Mutations at the interface between an antibody Fv and a polyketide cyclase

The site on this polyketide cyclase from Actinomycetota posed a mixed chemical problem. A helical stretch presented leucine, isoleucine, proline and phenylalanine side chains close to positively charged arginine and lysine, while a neighbouring loop and strand offered hydroxyl and backbone groups. An antibody Fv had to cover the nonpolar surface without leaving buried polar groups unpaired. All structures were modelled, and all binding effects were computed from them rather than measured.

Target sequence: MARYTATIRTPWSPEKAFSYMSDLRNFEEWDPGVSSSKLVEGDEPGSDAAYDVKVSGTELRYETREFDPPRRTVVEARTALLRSYDIIEVTAAPGGTEVLYDATLELNGPLRIADPILGLFFKRIGDKAAGGMQNILEGERIE

Starting Fv: VH: QVQLVQSGAEVKKPGASVKVSCKAFGYTFTNVVYHWVRQAPGQGLEWVGWISYNSGKTNYAQKFQGRVTMTRDTSISTAYMELSRLRSDDTAVYYCARSDEGEPEAAIWGQGTMVTVSS VL: DIQMTQSPSSVSASVGDRVTIACRASESVFSMLNWYQQRPGKAPQLLIYAADDLQSGVPSRFSGSGSGTDFTLTINSLQPEDFATYYCQQLFSSDHTFGGGTKLEIK

Predicted starting complex, target first:
Amino acid sequence: MARYTATIRTPWSPEKAFSYMSDLRNFEEWDPGVSSSKLVEGDEPGSDAAYDVKVSGTELRYETREFDPPRRTVVEARTALLRSYDIIEVTAAPGGTEVLYDATLELNGPLRIADPILGLFFKRIGDKAAGGMQNILEGERIE
Amino acid sequence: QVQLVQSGAEVKKPGASVKVSCKAFGYTFTNVVYHWVRQAPGQGLEWVGWISYNSGKTNYAQKFQGRVTMTRDTSISTAYMELSRLRSDDTAVYYCARSDEGEPEAAIWGQGTMVTVSS
Amino acid sequence: DIQMTQSPSSVSASVGDRVTIACRASESVFSMLNWYQQRPGKAPQLLIYAADDLQSGVPSRFSGSGSGTDFTLTINSLQPEDFATYYCQQLFSSDHTFGGGTKLEIK
């Protein structure tokens, strides 16, 4: 298992930040590892929404597990080889909003061996995603 | 700047064991991984396994399970690979390589140790 | 186990040429793919990590691209010192397998 967290302070309102971040169609605009993201179930972001997301050359289906606007959404992708579990949490703060990105990656079956290289690689990916969030949200990382 | 210096060439008979050392020099992080890679004459690179220097945890390629043991001695900045029940097709140059914290890739390589197995 | 296939197995080229070398994984390795250069009689040296990130000190004429299963190493404006063997390696699965290598020879 590898886990990455980042918190971005933005001048955006909680409602604006949540609306943007919880819409996974926007995923490719801020995460450089994502080359496409398409809504494939549901008509808009919500508890019944699912997305086909191409990350690092591999298509994953992300399904919404929690959707509590304007505060929190949780999405999950599962394959035979991996589980990706992402939390977006939005909290009002003086002068704007704090956006938490909390991502977990688990490998299944024979790939389950704890590999220190996976953790370092996941940190590299996470730092790039946090940088993209910082740019798109017109904010700064406070962690 | 980190430099990896390996032990000298070895000549062994089939059935024997060999233990190759890899000593690190220079400033290093403590949370690092050592990889062992071999290359038979005229052939490509073959991954043998890794050892976490801090924890001593290991992962071996399936081909070497039961014959390879990787260890380290943190007091002298040295990693070891021991290969037992040697056979002629174990003849190769054995390299150690290292991944440092913040750079997850095997960027630093030792000079290699030739191990020759002949009857 | 993830198999890594390099192509071509060898290529002849001239100084100044642009050369591409392909590496294909049998299953997705995402971007956990390294490229190494090995000159005759020397240890391998890391060129590219994480598919497209240039290792410190490596000339900018080297570049990596691809993700998932298909990866490419490109050398722009080949120099005399670039005649060597090149290997890809995946680091995603528990066995960190190498490709078979591509020998780059002077024409």

Residues were numbered sequentially along each chain, without an antibody numbering scheme. Each mutant was built from and compared with the incumbent, the best design up to that point.

The first mutant combined heavy-chain Asn59Phe + light-chain Phe30Lys. Asn59, in CDR-H2, grazed target Ile113, while Phe30, in CDR-L1, lay against target Ser56, Thr58 and Leu82. Assessed against the target, the mutant showed a large loss in predicted affinity. It could not be placed reliably on the target. A charge beside target Leu82 may have been costly, but the two mutations could not be separated.

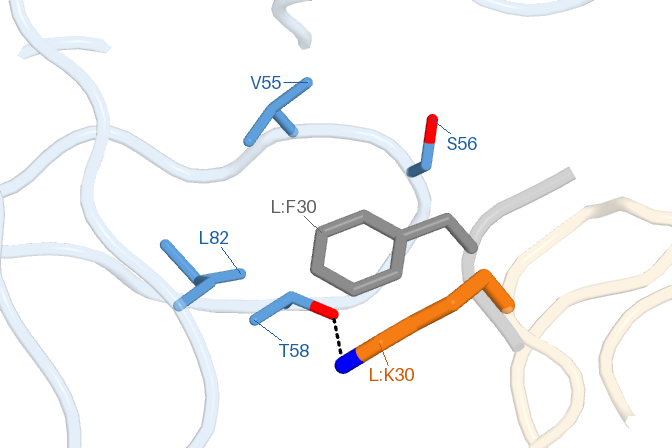
Light-chain Phe30Lys beside target Val55, Ser56, Thr58 and Leu82, with the old side chain gray, the new one orange and target residues blue. In every panel, a dashed line is a polar contact in that particular model; some don't hold up in repeat predictions, and the text doesn't count them.

Light-chain Phe30Tyr added only a hydroxyl to the ring that met target Ser56, Thr58 and Leu82. With tyrosine there, affinity was predicted to fall. The binding geometry was uncertain, but the hydroxyl may have crowded the patch or shed its water without finding a hydrogen-bond partner.

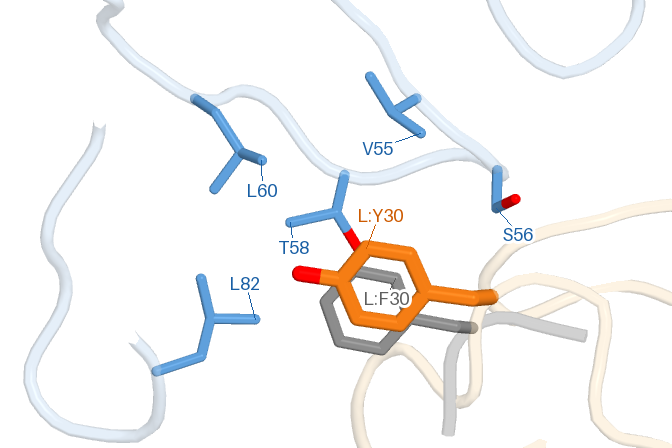
Light-chain Phe30Tyr with target Val55, Ser56, Thr58, Leu60 and Leu82.

Light-chain Phe30Val + Ser93Phe replaced the same ring with a small branched group and enlarged a CDR-L3 serine that brushed target Leu111 and Asp115. The pair yielded an Fv expected to grip less firmly than the incumbent. Its contacts could not be assigned. Valine may have been too short to cover the patch, although Phe93 could also have interfered.

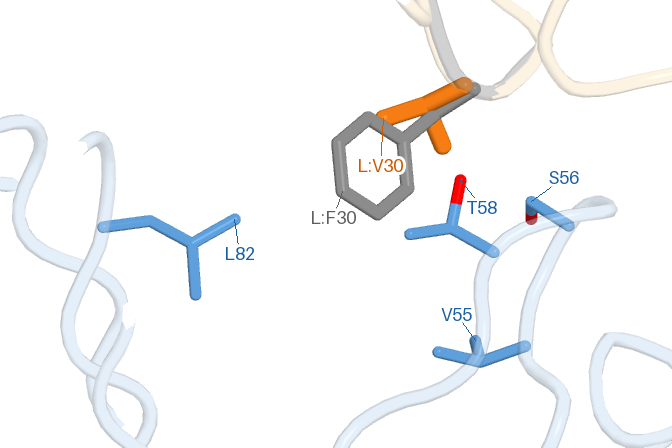
Light-chain Phe30Val, laid onto the earlier design's pose, with target Val55, Ser56, Thr58 and Leu82.

The Fv was next altered by heavy-chain Val33Ile + light-chain Ser31Asn, enlarging a CDR-H1 residue that rested on target Pro116 and a CDR-L1 residue against target Phe121. Its modelled grip was thereby loosened. No dependable complex emerged, so crowding at either position remained only a possibility.

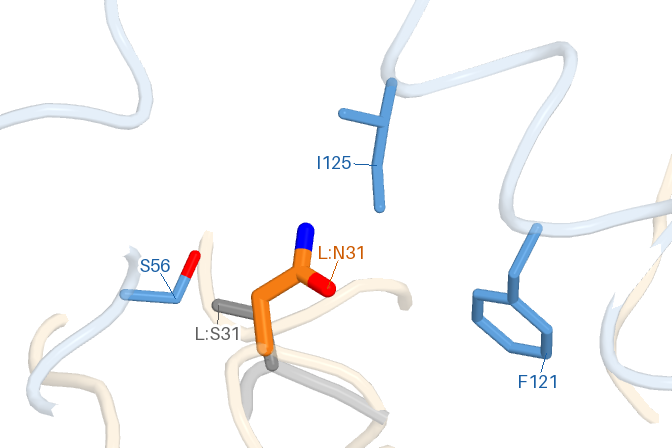
Light-chain Ser31Asn with target Ser56, Phe121 and Ile125.

Light-chain Phe30Gln substituted a flexible amide for the ring covering target Ser56, Thr58 and Leu82. The prediction flagged it as probably far looser than the incumbent. Although its contacts were unresolved, this single mutation suggested that the patch needed a nonpolar partner despite its serine and threonine.

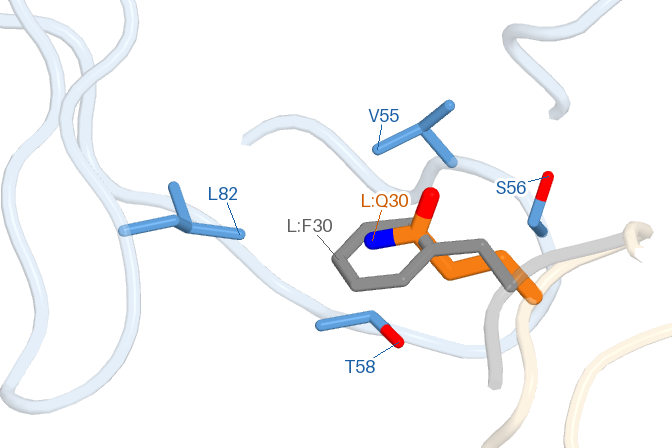
Light-chain Phe30Gln with target Val55, Ser56, Thr58 and Leu82.

Light-chain Ser28His + Ser93Leu changed two serines. Ser28, in CDR-L1, sat against target Thr58 and hydrogen-bonded to it, whereas Ser93 only skimmed target Leu111 and Asp115. In this Fv, the pair reduced predicted binding. The mutant's orientation was uncertain, and either a disrupted hydrogen bond or added bulk in CDR-L3 could have been responsible.

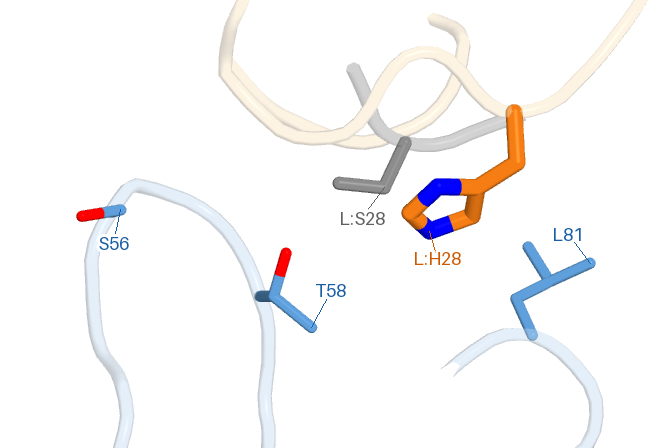
Light-chain Ser28His with target Ser56, Thr58 and Leu81.

Light-chain His96Trp enlarged a CDR-L3 residue that hydrogen-bonded to target Asp115 and leaned on target Ile117. Evaluated against the target, it gave a loss in computed affinity. The new contacts were not established, but the larger indole may have fitted poorly where the imidazole had been.

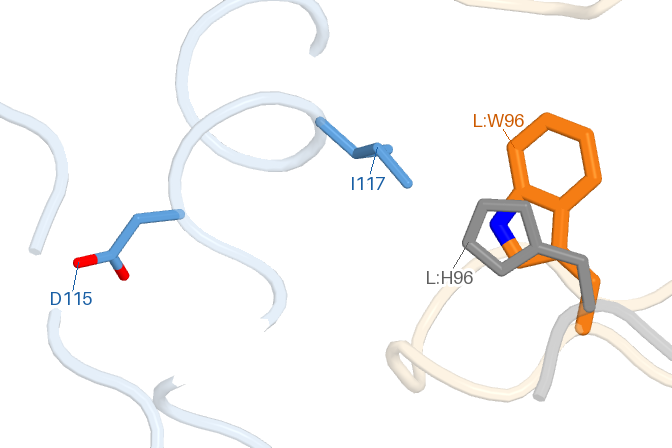
Light-chain His96Trp with target Asp115 and Ile117.

Heavy-chain Gly102Ile + light-chain Ser93Arg altered peripheral contacts, those of CDR-H3 Gly102 with target Leu120 and of Ser93 with target Leu111 and Asp115. When the Fv carried both, its predicted affinity fell. No trustworthy structure explained the loss. Isoleucine could have restricted a loop conformation open to glycine, or arginine could have been ill suited to the surface near target Leu111.

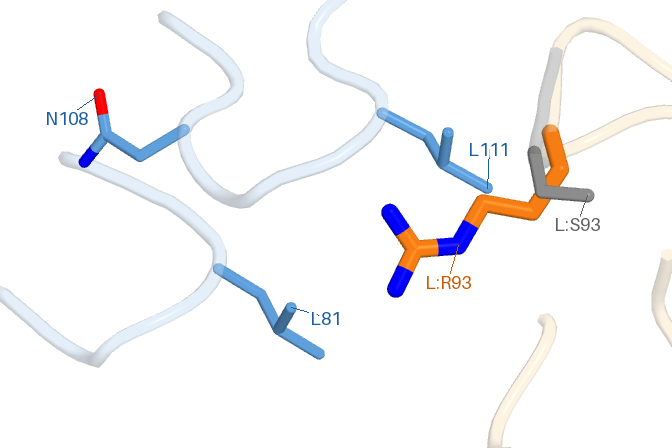
Light-chain Ser93Arg with target Leu81, Asn108 and Leu111.

Light-chain Ser28Tyr changed only the serine hydrogen-bonded to target Thr58. It yielded an Fv predicted to hold the target less firmly than the incumbent. The tyrosine could not be positioned with confidence. Its hydroxyl lies much farther from the backbone than serine's, and a need for a short hydrogen-bonding side chain would fit both this result and the earlier histidine mutant.

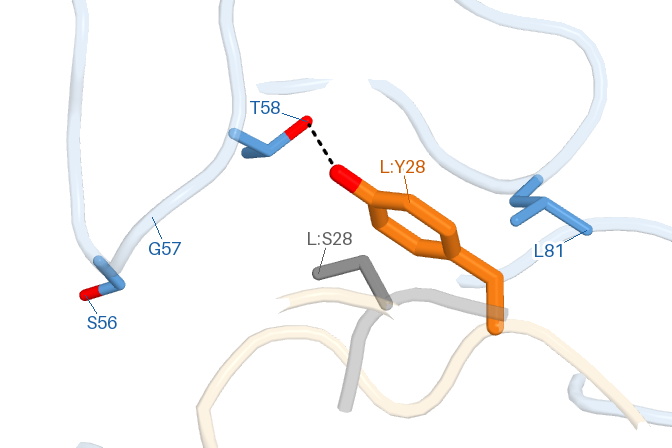
Light-chain Ser28Tyr with target Ser56, Gly57, Thr58 and Leu81.

Light-chain Phe92Ser removed the CDR-L3 ring that nestled against target Leu107 and Leu111. The modelled grip was thereby greatly loosened. No reliable arrangement was found, but lost hydrophobic burial was the likely cause, since a small polar side chain can do little to shield leucines from water.

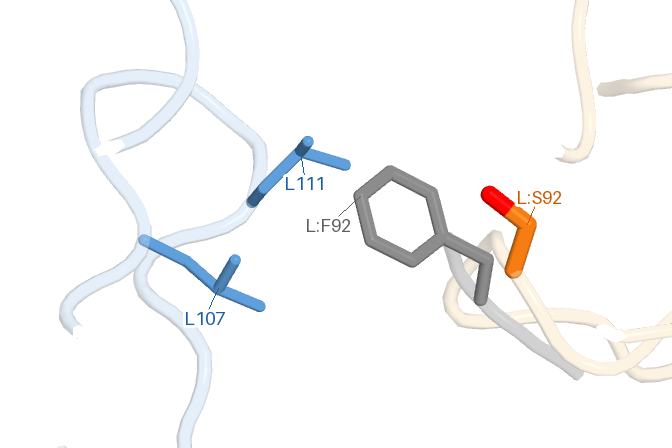
Light-chain Phe92Ser with target Leu107 and Leu111.

Heavy-chain Lys57Ala shortened a CDR-H2 lysine that made only glancing contact with target Ala114. It was predicted to be probably tighter than the starting design and became the incumbent. Ala57 made no persistent target contact. Elsewhere, heavy-chain Trp50 gained contact with target Ile117, and light-chain His96 lost its hydrogen bond to target Asp115, which thus appeared dispensable. Removing a long, charged side chain may have let CDR-H2 settle against the nonpolar helical surface.

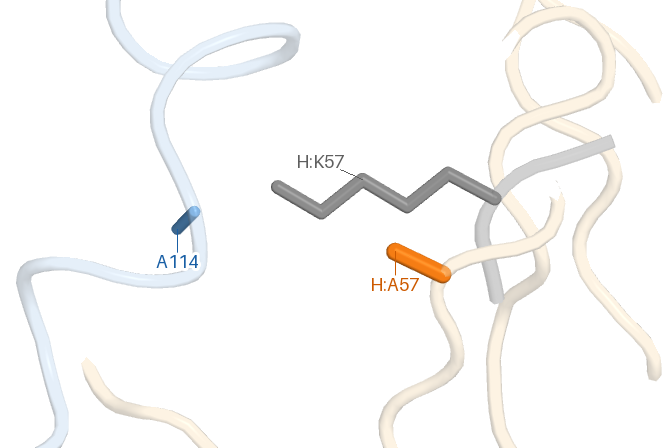
Heavy-chain Lys57Ala with target Ala114.

Light-chain Phe30His put a smaller, more polar ring in place of the one against target Ser56, Thr58 and Leu82. In the Ala57 background, it sharply reduced predicted binding. The complex was too uncertain to interpret, but aromatic character alone seemed insufficient. Across this position, mutants with lysine, glutamine or histidine fared worse than those with the more hydrophobic tyrosine or valine.

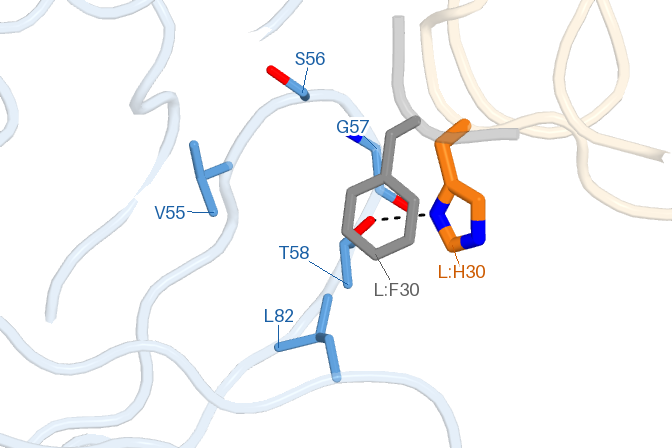
Light-chain Phe30His with target Val55, Ser56, Gly57, Thr58 and Leu82.

Light-chain Leu33Trp enlarged a CDR-L1 residue with no sustained target contact. Assessed against the target, it showed essentially no change in predicted affinity and was not retained. Trp33 also stayed out of the interface. Heavy-chain Trp50 gained contact with target Ala114 and light-chain Asp53 formed a salt bridge with target Arg124, while light-chain Ser31 lost a hydrogen bond to target Ser56. These indirect shifts may have offset one another.

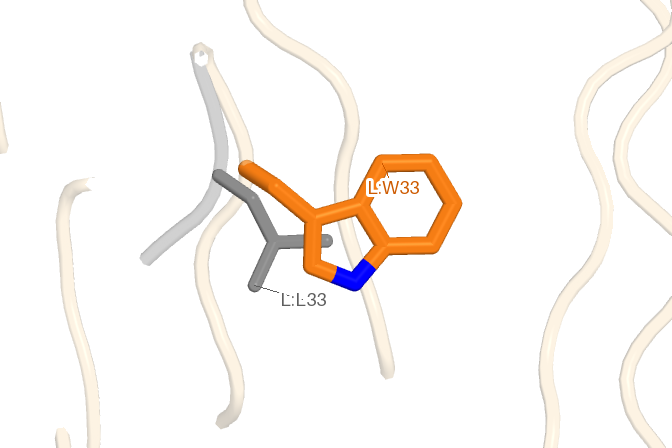
Light-chain Leu33Trp, with no target residue close enough to be drawn.

Light-chain Ser31Leu replaced a serine that, in the incumbent, hydrogen-bonded to target Ser56. With leucine in place, affinity was expected to fall. Leu31 pressed against target Ser56 and Phe121, but its side chain could not hydrogen-bond, and the added packing apparently did not compensate. Together with the asparagine mutant, this suggested a preference for a small polar residue.

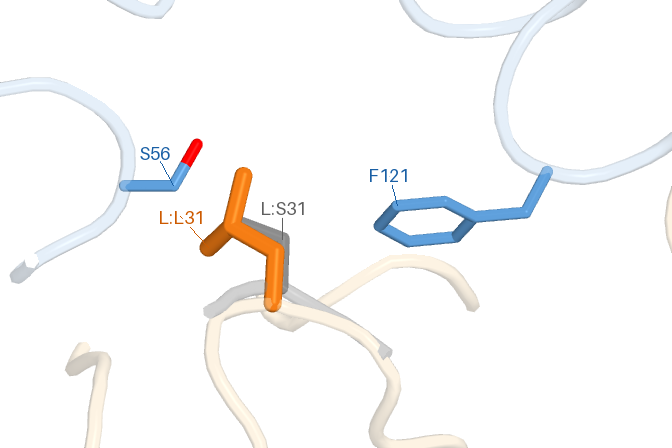
Light-chain Ser31Leu with target Ser56 and Phe121.

Heavy-chain Ser52Ile changed a CDR-H2 serine that had no stable contact with the target. It yielded an Fv predicted to grip more firmly, and was carried forward with Ala57. Ile52 only brushed target Pro116. In heavy-chain CDR-H3, however, Glu103 gained a salt bridge with target Arg124, and Pro104 came against target Ile117 and Leu120. Heavy-chain Val33 lost contact with target Pro116, as did light-chain Leu91 with target Ile117. The gain may therefore have owed more to a reseating of the interface than to the isoleucine's own contact.

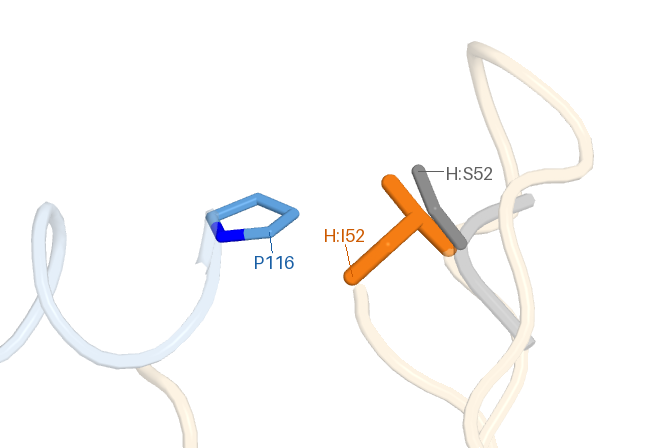
Heavy-chain Ser52Ile with target Pro116, the old Fv laid onto the new pose.

The Fv was then altered by heavy-chain Asp100Phe, at a CDR-H3 position with no lasting target contact. Its modelled grip was kept about as it was, and the incumbent stood. Phe100 did not engage the target either, which probably explained why so large a chemical change mattered so little.

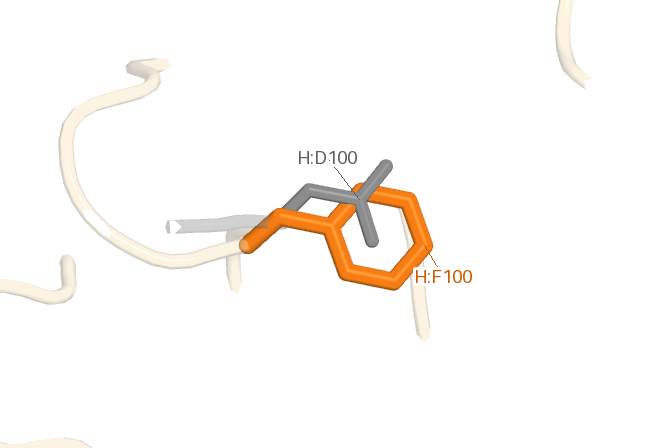
Heavy-chain Asp100Phe, with no target residue near enough to be drawn.

Heavy-chain Asp100Phe + light-chain Ser93Gly paired that mutation with removal of a CDR-L3 side chain. Neither original residue consistently touched the target in the incumbent. The prediction flagged the pair as probably tighter, and both mutations were kept. Phe100 still made no steady contact, while Gly93 grazed target Leu111 and the adjacent light-chain Phe92 regained its packing against that leucine. Because Asp100Phe alone had been neutral, glycine was the likelier source of the gain, perhaps by freeing the loop to position Phe92. Glycine was never tested alone, so a dependence on Phe100 remained possible.

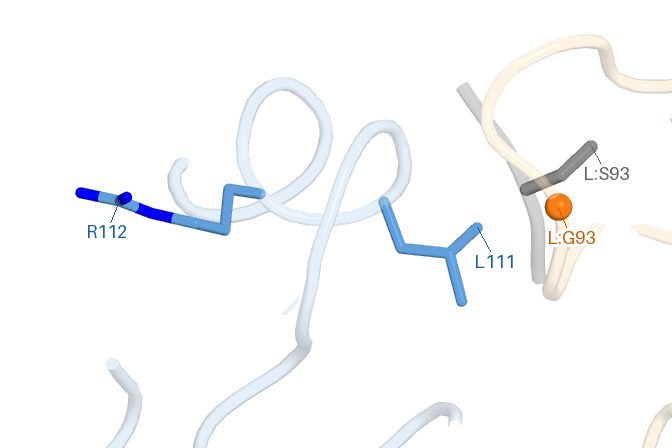
Light-chain Ser93Gly with target Leu111 and Arg112.

The best design overall carried heavy-chain Ser52Ile + Lys57Ala + Asp100Phe and light-chain Ser93Gly. Its predicted binding was far better than that of the starting Fv, although confidence in its modelled interface was only moderate.

Final Fv: VH: QVQLVQSGAEVKKPGASVKVSCKAFGYTFTNVVYHWVRQAPGQGLEWVGWIIYNSGATNYAQKFQGRVTMTRDTSISTAYMELSRLRSDDTAVYYCARSFEGEPEAAIWGQGTMVTVSS VL: DIQMTQSPSSVSASVGDRVTIACRASESVFSMLNWYQQRPGKAPQLLIYAADDLQSGVPSRFSGSGSGTDFTLTINSLQPEDFATYYCQQLFGSDHTFGGGTKLEIK

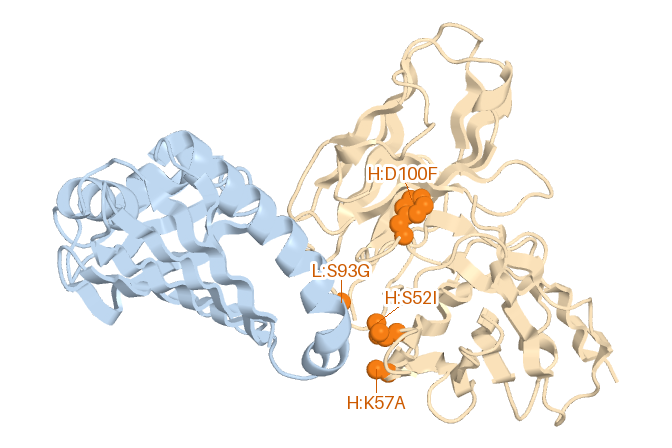
The whole final complex, with the target pale blue, the Fv pale orange and side chains that differ from the start as orange spheres.

Taken together, the predictions favored two light-chain phenylalanines as anchors: Phe30 against target Ser56, Thr58 and Leu82, and Phe92 against target Leu107 and Leu111. Around them, small light-chain residues were preferred, namely Ser28 to hydrogen-bond with target Thr58, serine at position 31 and probably glycine at position 93. In heavy-chain CDR-H2, they favored a short, uncharged residue at position 57 and a hydrophobic Ile52, which in the final model joined Trp50 against target Pro116.

Other features of that model were never tested by mutation. Nonpolar heavy-chain Pro104 and light-chain Met32 and Leu91 surrounded target Phe121. Acidic side chains met the target's positive charges, with heavy-chain Glu103 and Glu105 paired to target Arg124 and light-chain Asp53 to target Lys128. Light-chain framework residues Ser67 and Gly68 hydrogen-bonded to the backbone of target Gly57 and Ser56, respectively.

The predictions weighed most heavily against polar replacements for either phenylalanine anchor, and even tyrosine was disfavored at light-chain position 30. They also argued against added bulk at light-chain positions 28, 31 and 96, and less certainly at 93, where larger residues were tried only alongside other mutations. What they favored was keeping the anchors intact and adjusting residues at the rim of the interface.